A tyrosine on a loop of the target, a GrpB family protein from Zarconia navalis, stands out in this binding site because separate helices of the binder converge on it. The binder is a minibinder of 72 residues.

Target sequence: MTRKVEVVPHNPAWREAFEAESLRIAEILGENVAAIHHIGSTSIPTIYAKPIIDVLVAAVDLARVDDRNSAMEALGYEAMGEYGIRDRRYFRKDNRAGSRTHHVHIFEKGSGQIDRHLTFRDYMRTHPEDAQQYSELKQKLAAKYPEDIEGYMDGKHGFIQEIDSKAAAWRKQSVQGRSRIE

Starting design: MADDFDFTPEEIERARELAELHVDPDVTEGLFEGAENRPDNREAVRALAAGDLDALYETPLFQRIVDDQFYG

Modelled complex:
């Protein structure tokens, strides 16, 4: 059965859903949690998104996350290991209807992956023209490929890479500017 | 005749079983329908049929799946 590609307007309840889930994850991982962040399109209030909460966890010791896989599974997650990204622990959760509701991405604190995804989020939160362009692109692609997730993913990949580059340059300039002021 | 044009039924069955474990269900059906005409899909199917997850993760298709996970 082919699932429909849907993106929806921003829902303020997504922040509350993130906060509730982050408390459950923090209880499971305990002292190994250095930080938990809301990332992805549901963390950017100005844009349409698939209704999937992306949670980014900075762990003190990534290898110790593996000792908690059973506890994460008891919360409804599937433990996926690295799933294609070295030094990641990835968990995914579906609701009872089989629809994806959460992604959890865990990296060790200090990983460049944490900086990359926070920088993307922070850039999009502060650059409304680029955020609007991404939102409109996703809506157009979902309308064009309503039952073709591959067409949807292909159509937005180049824009994502462009934003990653802009966000990285923006962050680097901000750091250089602060250093110069000091 | 070149062996690399098609997959055997056994290879396809194995690739489908592994895809259910390692590829998003929403992508799985389309993955096999266009493998001959989509080099990215063919590369992913070959990796799955061989049980080679490292090769799967390096495919362009899989990298796009990962990007979608982060940025919806």
């Amino acid at each position: 059965m082919t699932r429909k590609v849907e993106v929806v307007p921003h829902n303020p309840a997504w922040r509350e859903a993130f906060e509730a889930e982050s408390l459950r994850i923090a209880e499971i991982l305990g002292e190994n949690v250095a930080a938990i962040h809301h990332i992805g399109s549901t963390s950017i209030p100005t844009i349409y998104a698939k209704p999937i909460i992306d949670v980014l966890v900075a762990a003190v010791d990534l290898a110790r996350v593996d000792d908690r896989n059973s506890a994460m599974e008891a919360l409804g997650y599937e433990a996926m290991g690295e799933y294609g990204i070295r030094d990641r622990r990835y968990f995914r959760k579906d609701n009872r209807a089989g629809s994806r509701t959460h992604h959890v991405h865990i990296f060790e604190k200090g990983s460049g992956q944490i900086d990359r995804h926070l920088t993307f989020r922070d850039y999009m939160r502060t650059h409304p023209e680029d955020a609007q362009q991404y939102s409109e692109l996703k809506q157009k692609l979902a309308a064009k490929y309503p039952e073709d997730i591959e067409g949807y993913m292909d159509g937005k990949h180049g824009f994502i890479q462009e934003i990653d580059s802009k966000a990285a340059a923006w962050r680097k300039q901000s750091v250089q500017g602060r250093s110069r002021i000091e | 005749m070149a062996d690399d044009f098609d997959f055997t039924p056994e290879e396809i069955e194995r690739a489908r079983e592994l895809a259910e474990l390692h590829v998003d269900p929403d992508v799985t059906e389309g993955l096999f329908e266009g493998a001959e005409n989509r080099p990215d899909n063919r590369e992913a199917v070959r990796a799955l049929a061989a049980g080679d997850l490292d090769a799967l993760y390096e495919t362009p298709l899989f990298q796009r799946i990962v990007d979608d996970q982060f940025y919806g």

That tyrosine is the target's Y83, and the binder meets it with H22, Y57, F62 and Q69. The binder's fifth helix also runs past target M153 and H157 and places F70 and Y71 against target H117. All structures and effects on binding described here come from computation, and none from experiment. Each trial mutates the working design, meaning the best binder so far, and is compared with it.

Trial 1 makes G30A in helix 2, and computed binding stays level. The glycine has no lasting contact, and the added methyl only grazes target I149 and E150. Binder R38 gains a salt bridge to target D154, with no evident benefit. Neutral mutations like this one are not kept.

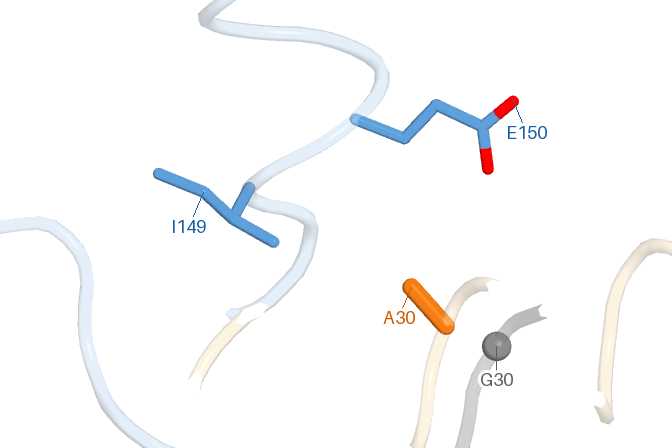
G30A beside target I149 and E150, with the old side chain gray, the new one orange and target residues blue. In every panel, a dashed line is a polar contact in that particular model; only those that persist from model to model count as bonds in the text.

In trial 2, D67S in helix 5 is predicted to be tolerated. The aspartate hydrogen-bonds to target H157, whereas serine merely brushes H157 and I160, which suggests that the bond contributes little.

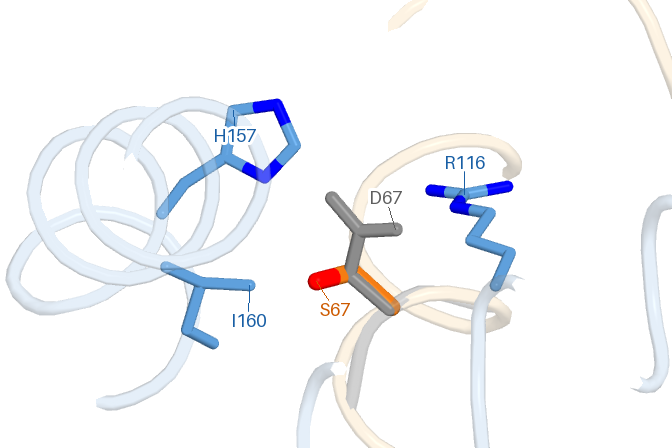
D67S with target R116, H157 and I160.

Trial 3, V27I+F62E+D67H, is expected to reduce affinity. Beforehand, binder V27 lightly touches target I149 and M153, F62 rests on target Y83, and D67 bonds to target H157. The variant cannot be placed reliably, so its contacts are unknown. Replacing an aromatic ring with a charge at position 62 is a plausible cause, though it is not isolated.

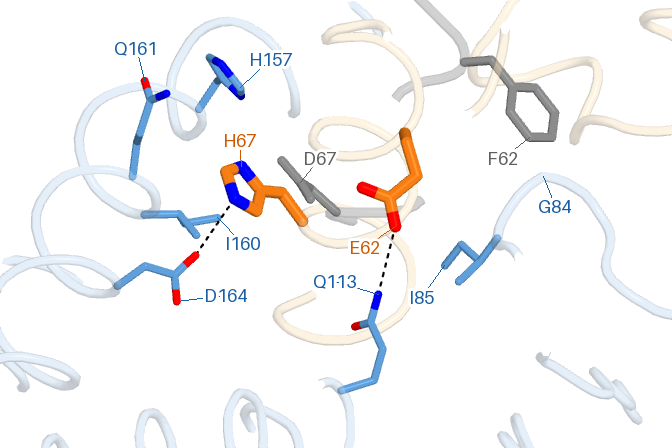
D67H and F62E with target residues including G84, I85, H157 and I160.

With H22M+P25E+Y71Q in trial 4, predicted binding is weaker, and again no trustworthy pose emerges. In the working design, H22 makes a backbone hydrogen bond to target Y83, P25 has no stable contact, and Y71 lies against target H117, F120 and I160 while hydrogen-bonding to H117. Losing that well-seated ring may matter, but the other mutations could share the blame.

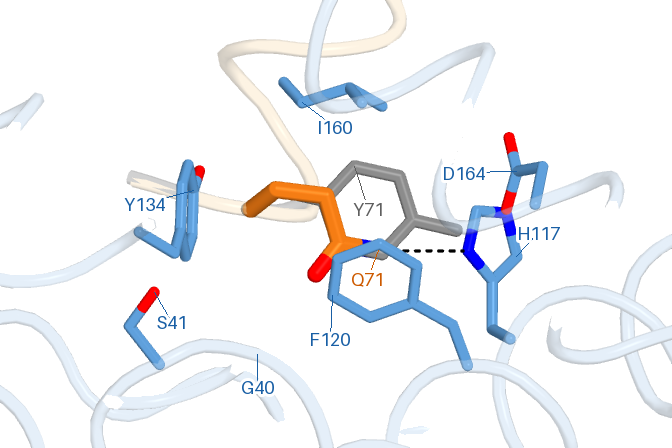
Y71Q among target residues including S41, H117, F120, Y134 and I160.

Trial 5, N41M in helix 3, leaves computed binding about the same. A hydrogen bond to target E150 becomes a packing contact, while binder R38 loses its packing and salt bridge with that glutamate. Gain and loss may cancel.

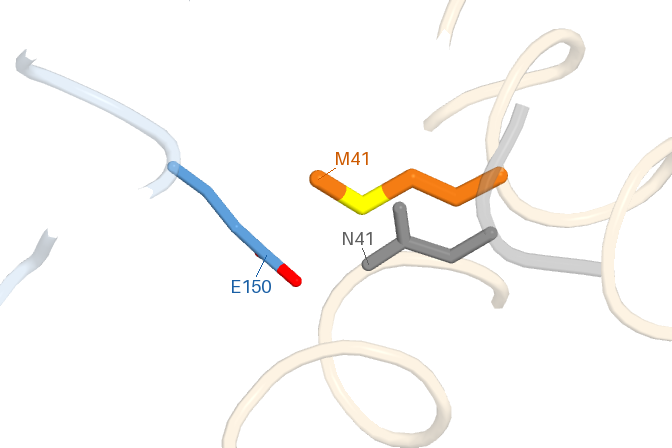
N41M next to target E150.

Trial 6 introduces F62P, which is predicted to be severely damaging. The ring that lies on target Y83 is gone, and the complex cannot be modelled with confidence. Proline also lacks the backbone NH that a helix uses, so it may distort helix 5.

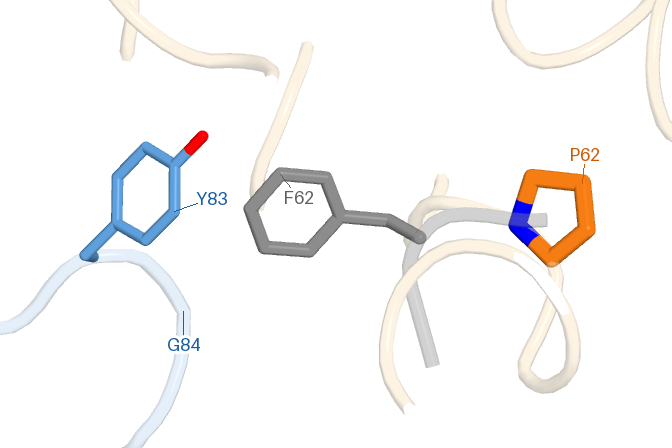
F62P laid onto the earlier design's pose, with target Y83 and G84.

I65V, in trial 7, is expected to leave affinity essentially unchanged. The smaller valine still sits against target M153, and binder V27 now joins it there. Either branched hydrophobic residue seems adequate beside this flexible methionine.

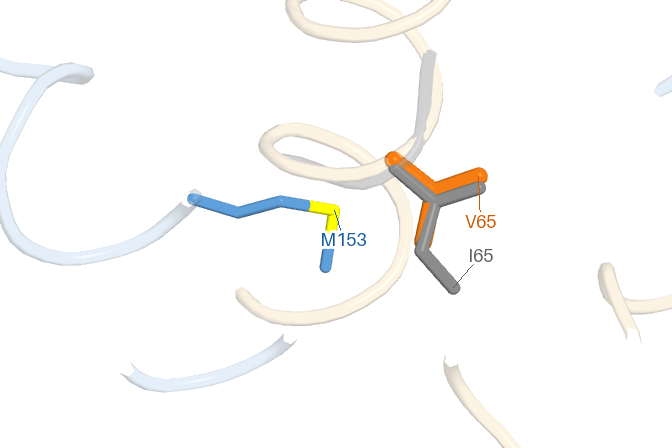
I65V beside target M153.

Trial 8 tests Q69E, and predicted binding is neither stronger nor weaker. The hydrogen bond to target R88 becomes a salt bridge, while packing against target Y83, Y90 and H103 persists. The cost of stripping water from a carboxylate may offset the new attraction.

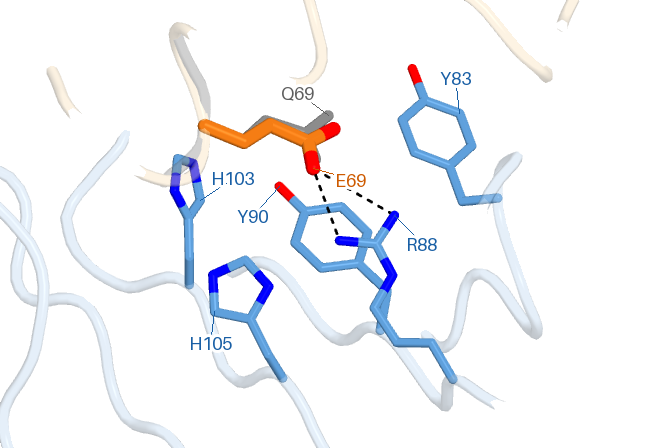
Q69E with target Y83, R88, Y90, H103 and H105.

In trial 9, Q69M is predicted to be tolerated. Methionine gives up the hydrogen bond to target R88, keeps the aromatic neighbours and the backbone bond to target H103, and reaches target H105. Fitting among these rings appears to matter more than polarity.

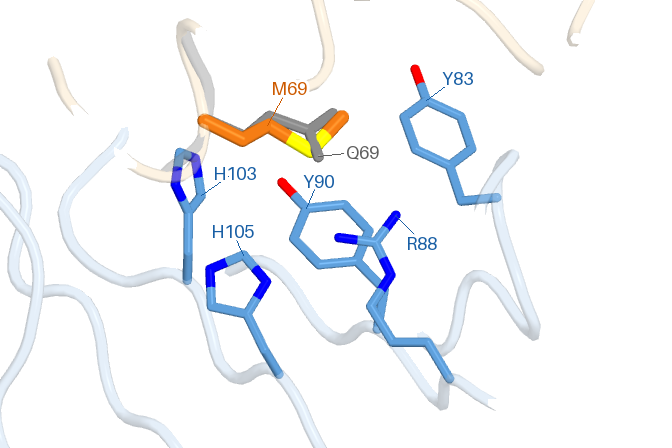
Q69M with target Y83, R88, Y90, H103 and H105.

Trial 10 makes D67W, and computed binding hardly moves. In place of the hydrogen bond to target H157, the indole spreads over target R116, H157, I160, Q161 and D164. Binder Q69 gains a bond to target Y90, and binder F70 leaves target F107. Covering more of this largely polar surface apparently earns little.

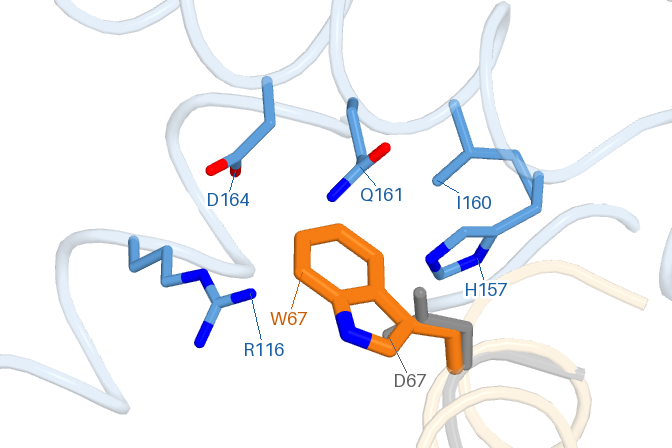
D67W with target R116, H157, I160, Q161 and D164.

For H22Y in trial 11, no real change in affinity is expected. The hydrogen bond to target Y83 uses the backbone and survives the swap. New packing of binder V27 on target M153 and binder E29 on target T2 brings no clear advantage.

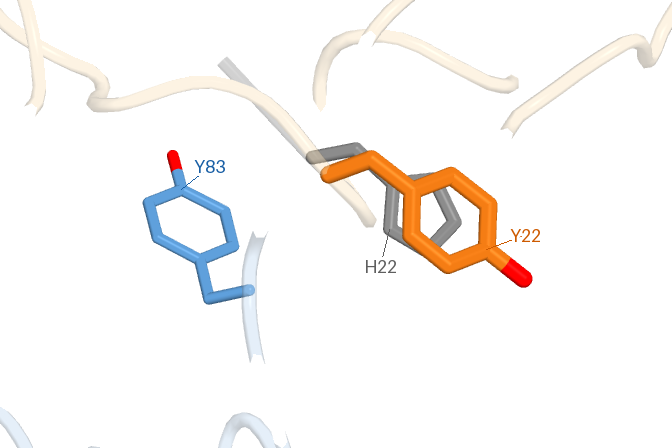
H22Y beside target Y83.

Trial 12, Y57R in helix 4, is predicted to impair binding. Tyrosine lies against target Y83 and G84. Arginine bonds to the G84 backbone but presses its positive charge toward target R86, so repulsion and lost ring packing probably contribute. Among other shifts, binder D24 loses its salt bridge to target R100, while binder D67 gains one to target R116.

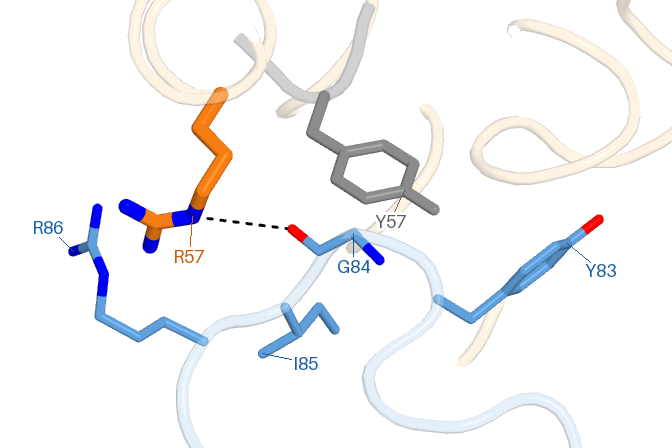
Y57R with target Y83, G84, I85 and R86.

Trial 13 combines Y57R+D68G+F70L, and computed binding goes down. Here R57 scarcely reaches target Y83 and G84. Glycine forfeits the salt bridges of D68 to target K50 and K156, and L70 keeps most of the phenylalanine's neighbours but loses target I85. Since Y57R is unfavorable alone, the cost of the other mutations is uncertain.

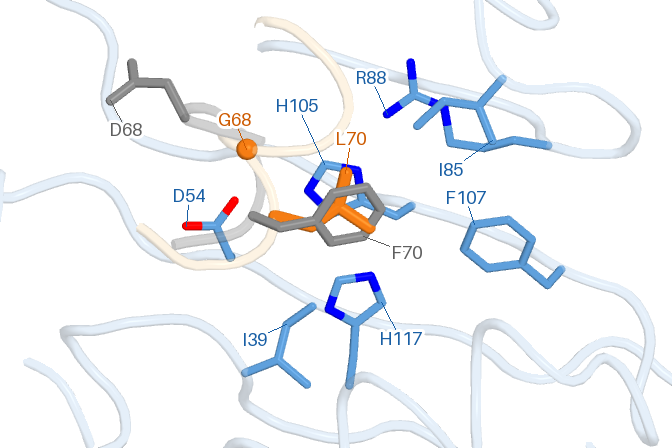
F70L and D68G with target residues including I39, I85, H105, F107 and H117.

In trial 14, N41D is predicted to improve binding, and it enters the working design. The contacts do not explain this: a hydrogen bond to target E150 gives way to a negative charge near that same glutamate, which would ordinarily repel.

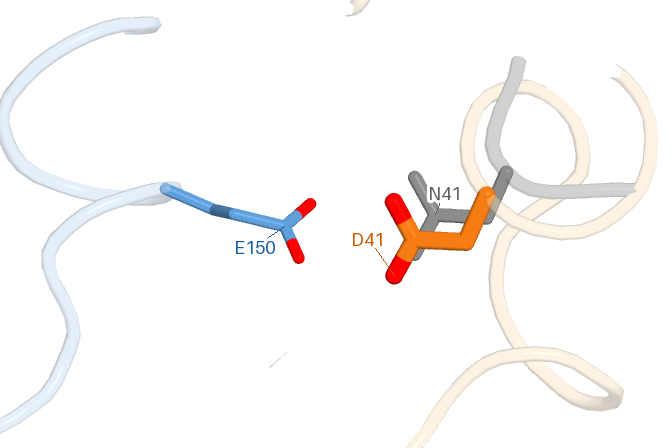
N41D next to target E150.

Trial 15 adds L21A+R64T+V66L, and predicted binding is stronger. Position 21 remains at the fringe of target M80 and R92. T64 stays against target M153 and H157 without the arginine's salt bridge to target D154, and L66, like valine, meets target I85. Binder Q69 trades packing on target Y83 for packing on H105 and a bond to Y90. Leucine's greater helix propensity may help, but no mutation can be credited alone. All three are carried forward.

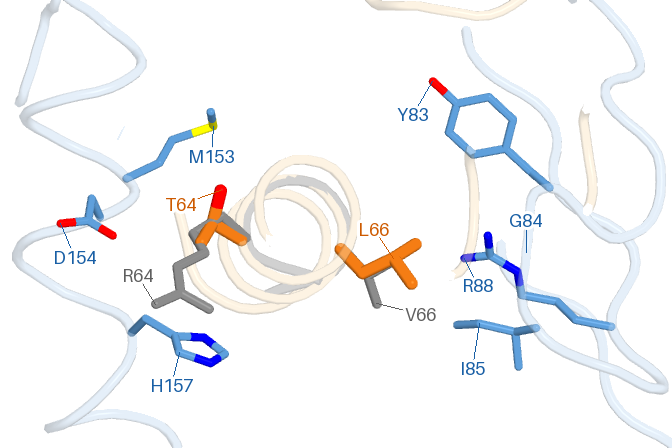
R64T and V66L with target residues including I85, M153, D154 and H157.

With R38V+Y57M+L61F in trial 16, computed binding goes down sharply. Valine abandons the salt bridges of R38 to target D148 and E150, M57 keeps target G84 but loses Y83, and F61 rests on target E150 as leucine does. The lost charge pairing and aromatic contact are likely causes, although their shares cannot be separated.

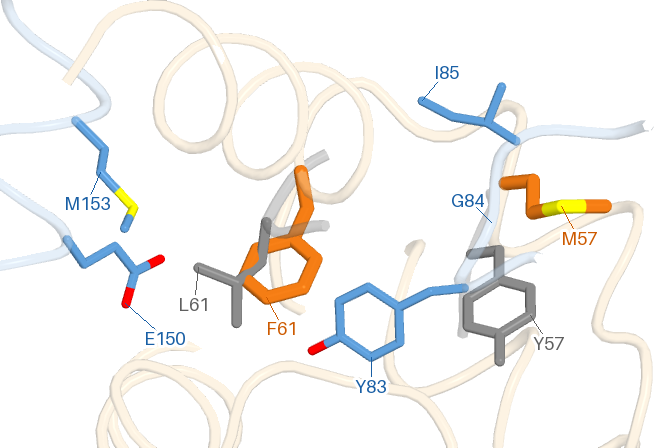
Y57M and L61F with target Y83, G84, I85, E150 and M153.

Trial 17, L56F in helix 4, is expected to enhance affinity and is kept. Neither side chain holds a contact with the target, so the effect is presumably indirect, perhaps through the binder's own packing. Binder F62 now reaches target G84, and binder D26 gains target I149 while losing its salt bridge to target R3.

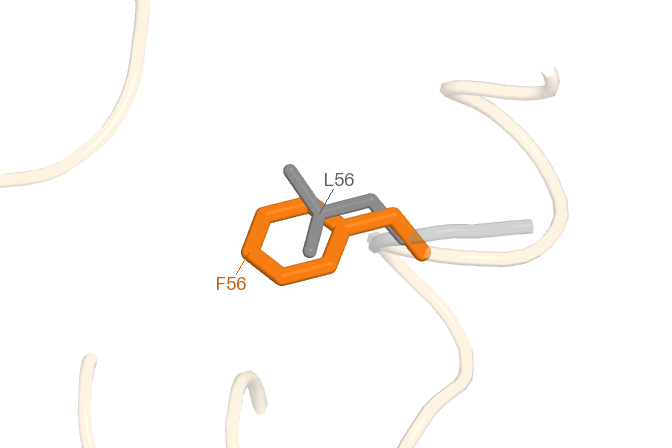
L56F, with no target residue near enough to be drawn.

In trial 18, H22F+T28V+V45I is predicted to be advantageous and joins the working design. F22 retains the backbone bond to target Y83, adds one to target R92, and lays its ring against target M80, a natural hydrophobic partner. Positions 28 and 45 have no persistent target contact before or after. F22 offers the visible explanation, but L56F shows that such residues can count too.

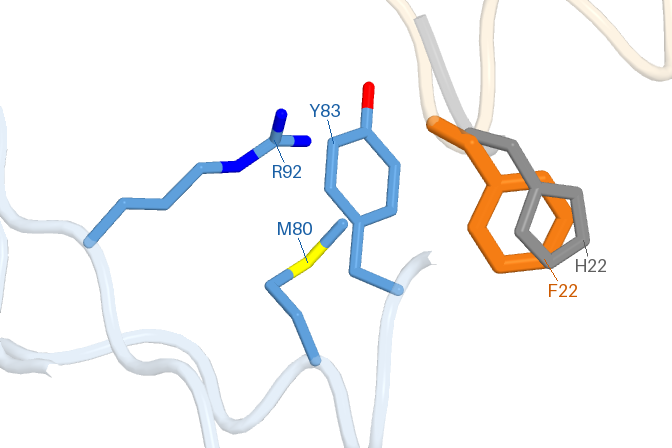
H22F with target M80, Y83 and R92.

The overall best design carries L21A+H22F+T28V+N41D+V45I+L56F+R64T+V66L. Its predicted binding is far stronger than that of the start, and its interface is modelled with confidence.

Final design: MADDFDFTPEEIERARELAEAFVDPDVVEGLFEGAENRPDDREAIRALAAGDLDAFYETPLFQTILDDQFYG

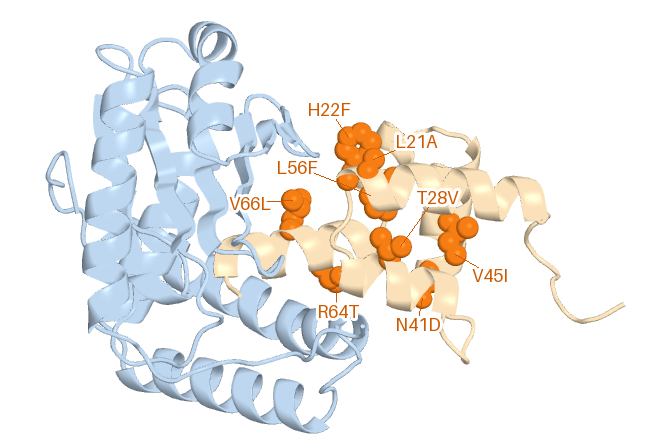
The final complex, with the target pale blue, the binder pale orange and side chains that differ from the start as orange spheres.

Against this target, the predictions favor an intact helix 5 and aromatic residues at binder positions 57 and 62, lying on target Y83 and G84. Hydrophobic side chains at 65 and 66 meet target M153 and I85, while binder F70 and Y71 occupy the region around target H117. Binder D68 pairs with target K50 and K156, and binder R38 with target D148 and E150. The case for keeping R38, D68, F70 and Y71 rests on contacts and combined mutations only.

The predictions also favor D41 and F56 in the binder, each tested alone but neither explained by its own contacts, and F22 beside target M80 as part of a group. Binder position 67 accepts small or bulky residues, and 69 accepts glutamine, glutamate or methionine, without predicted gain. The changes to avoid are proline at 62, a positive charge at 57 near target R86, and combinations that strip away the binder's aromatic contacts or the salt bridges at 38 and 68.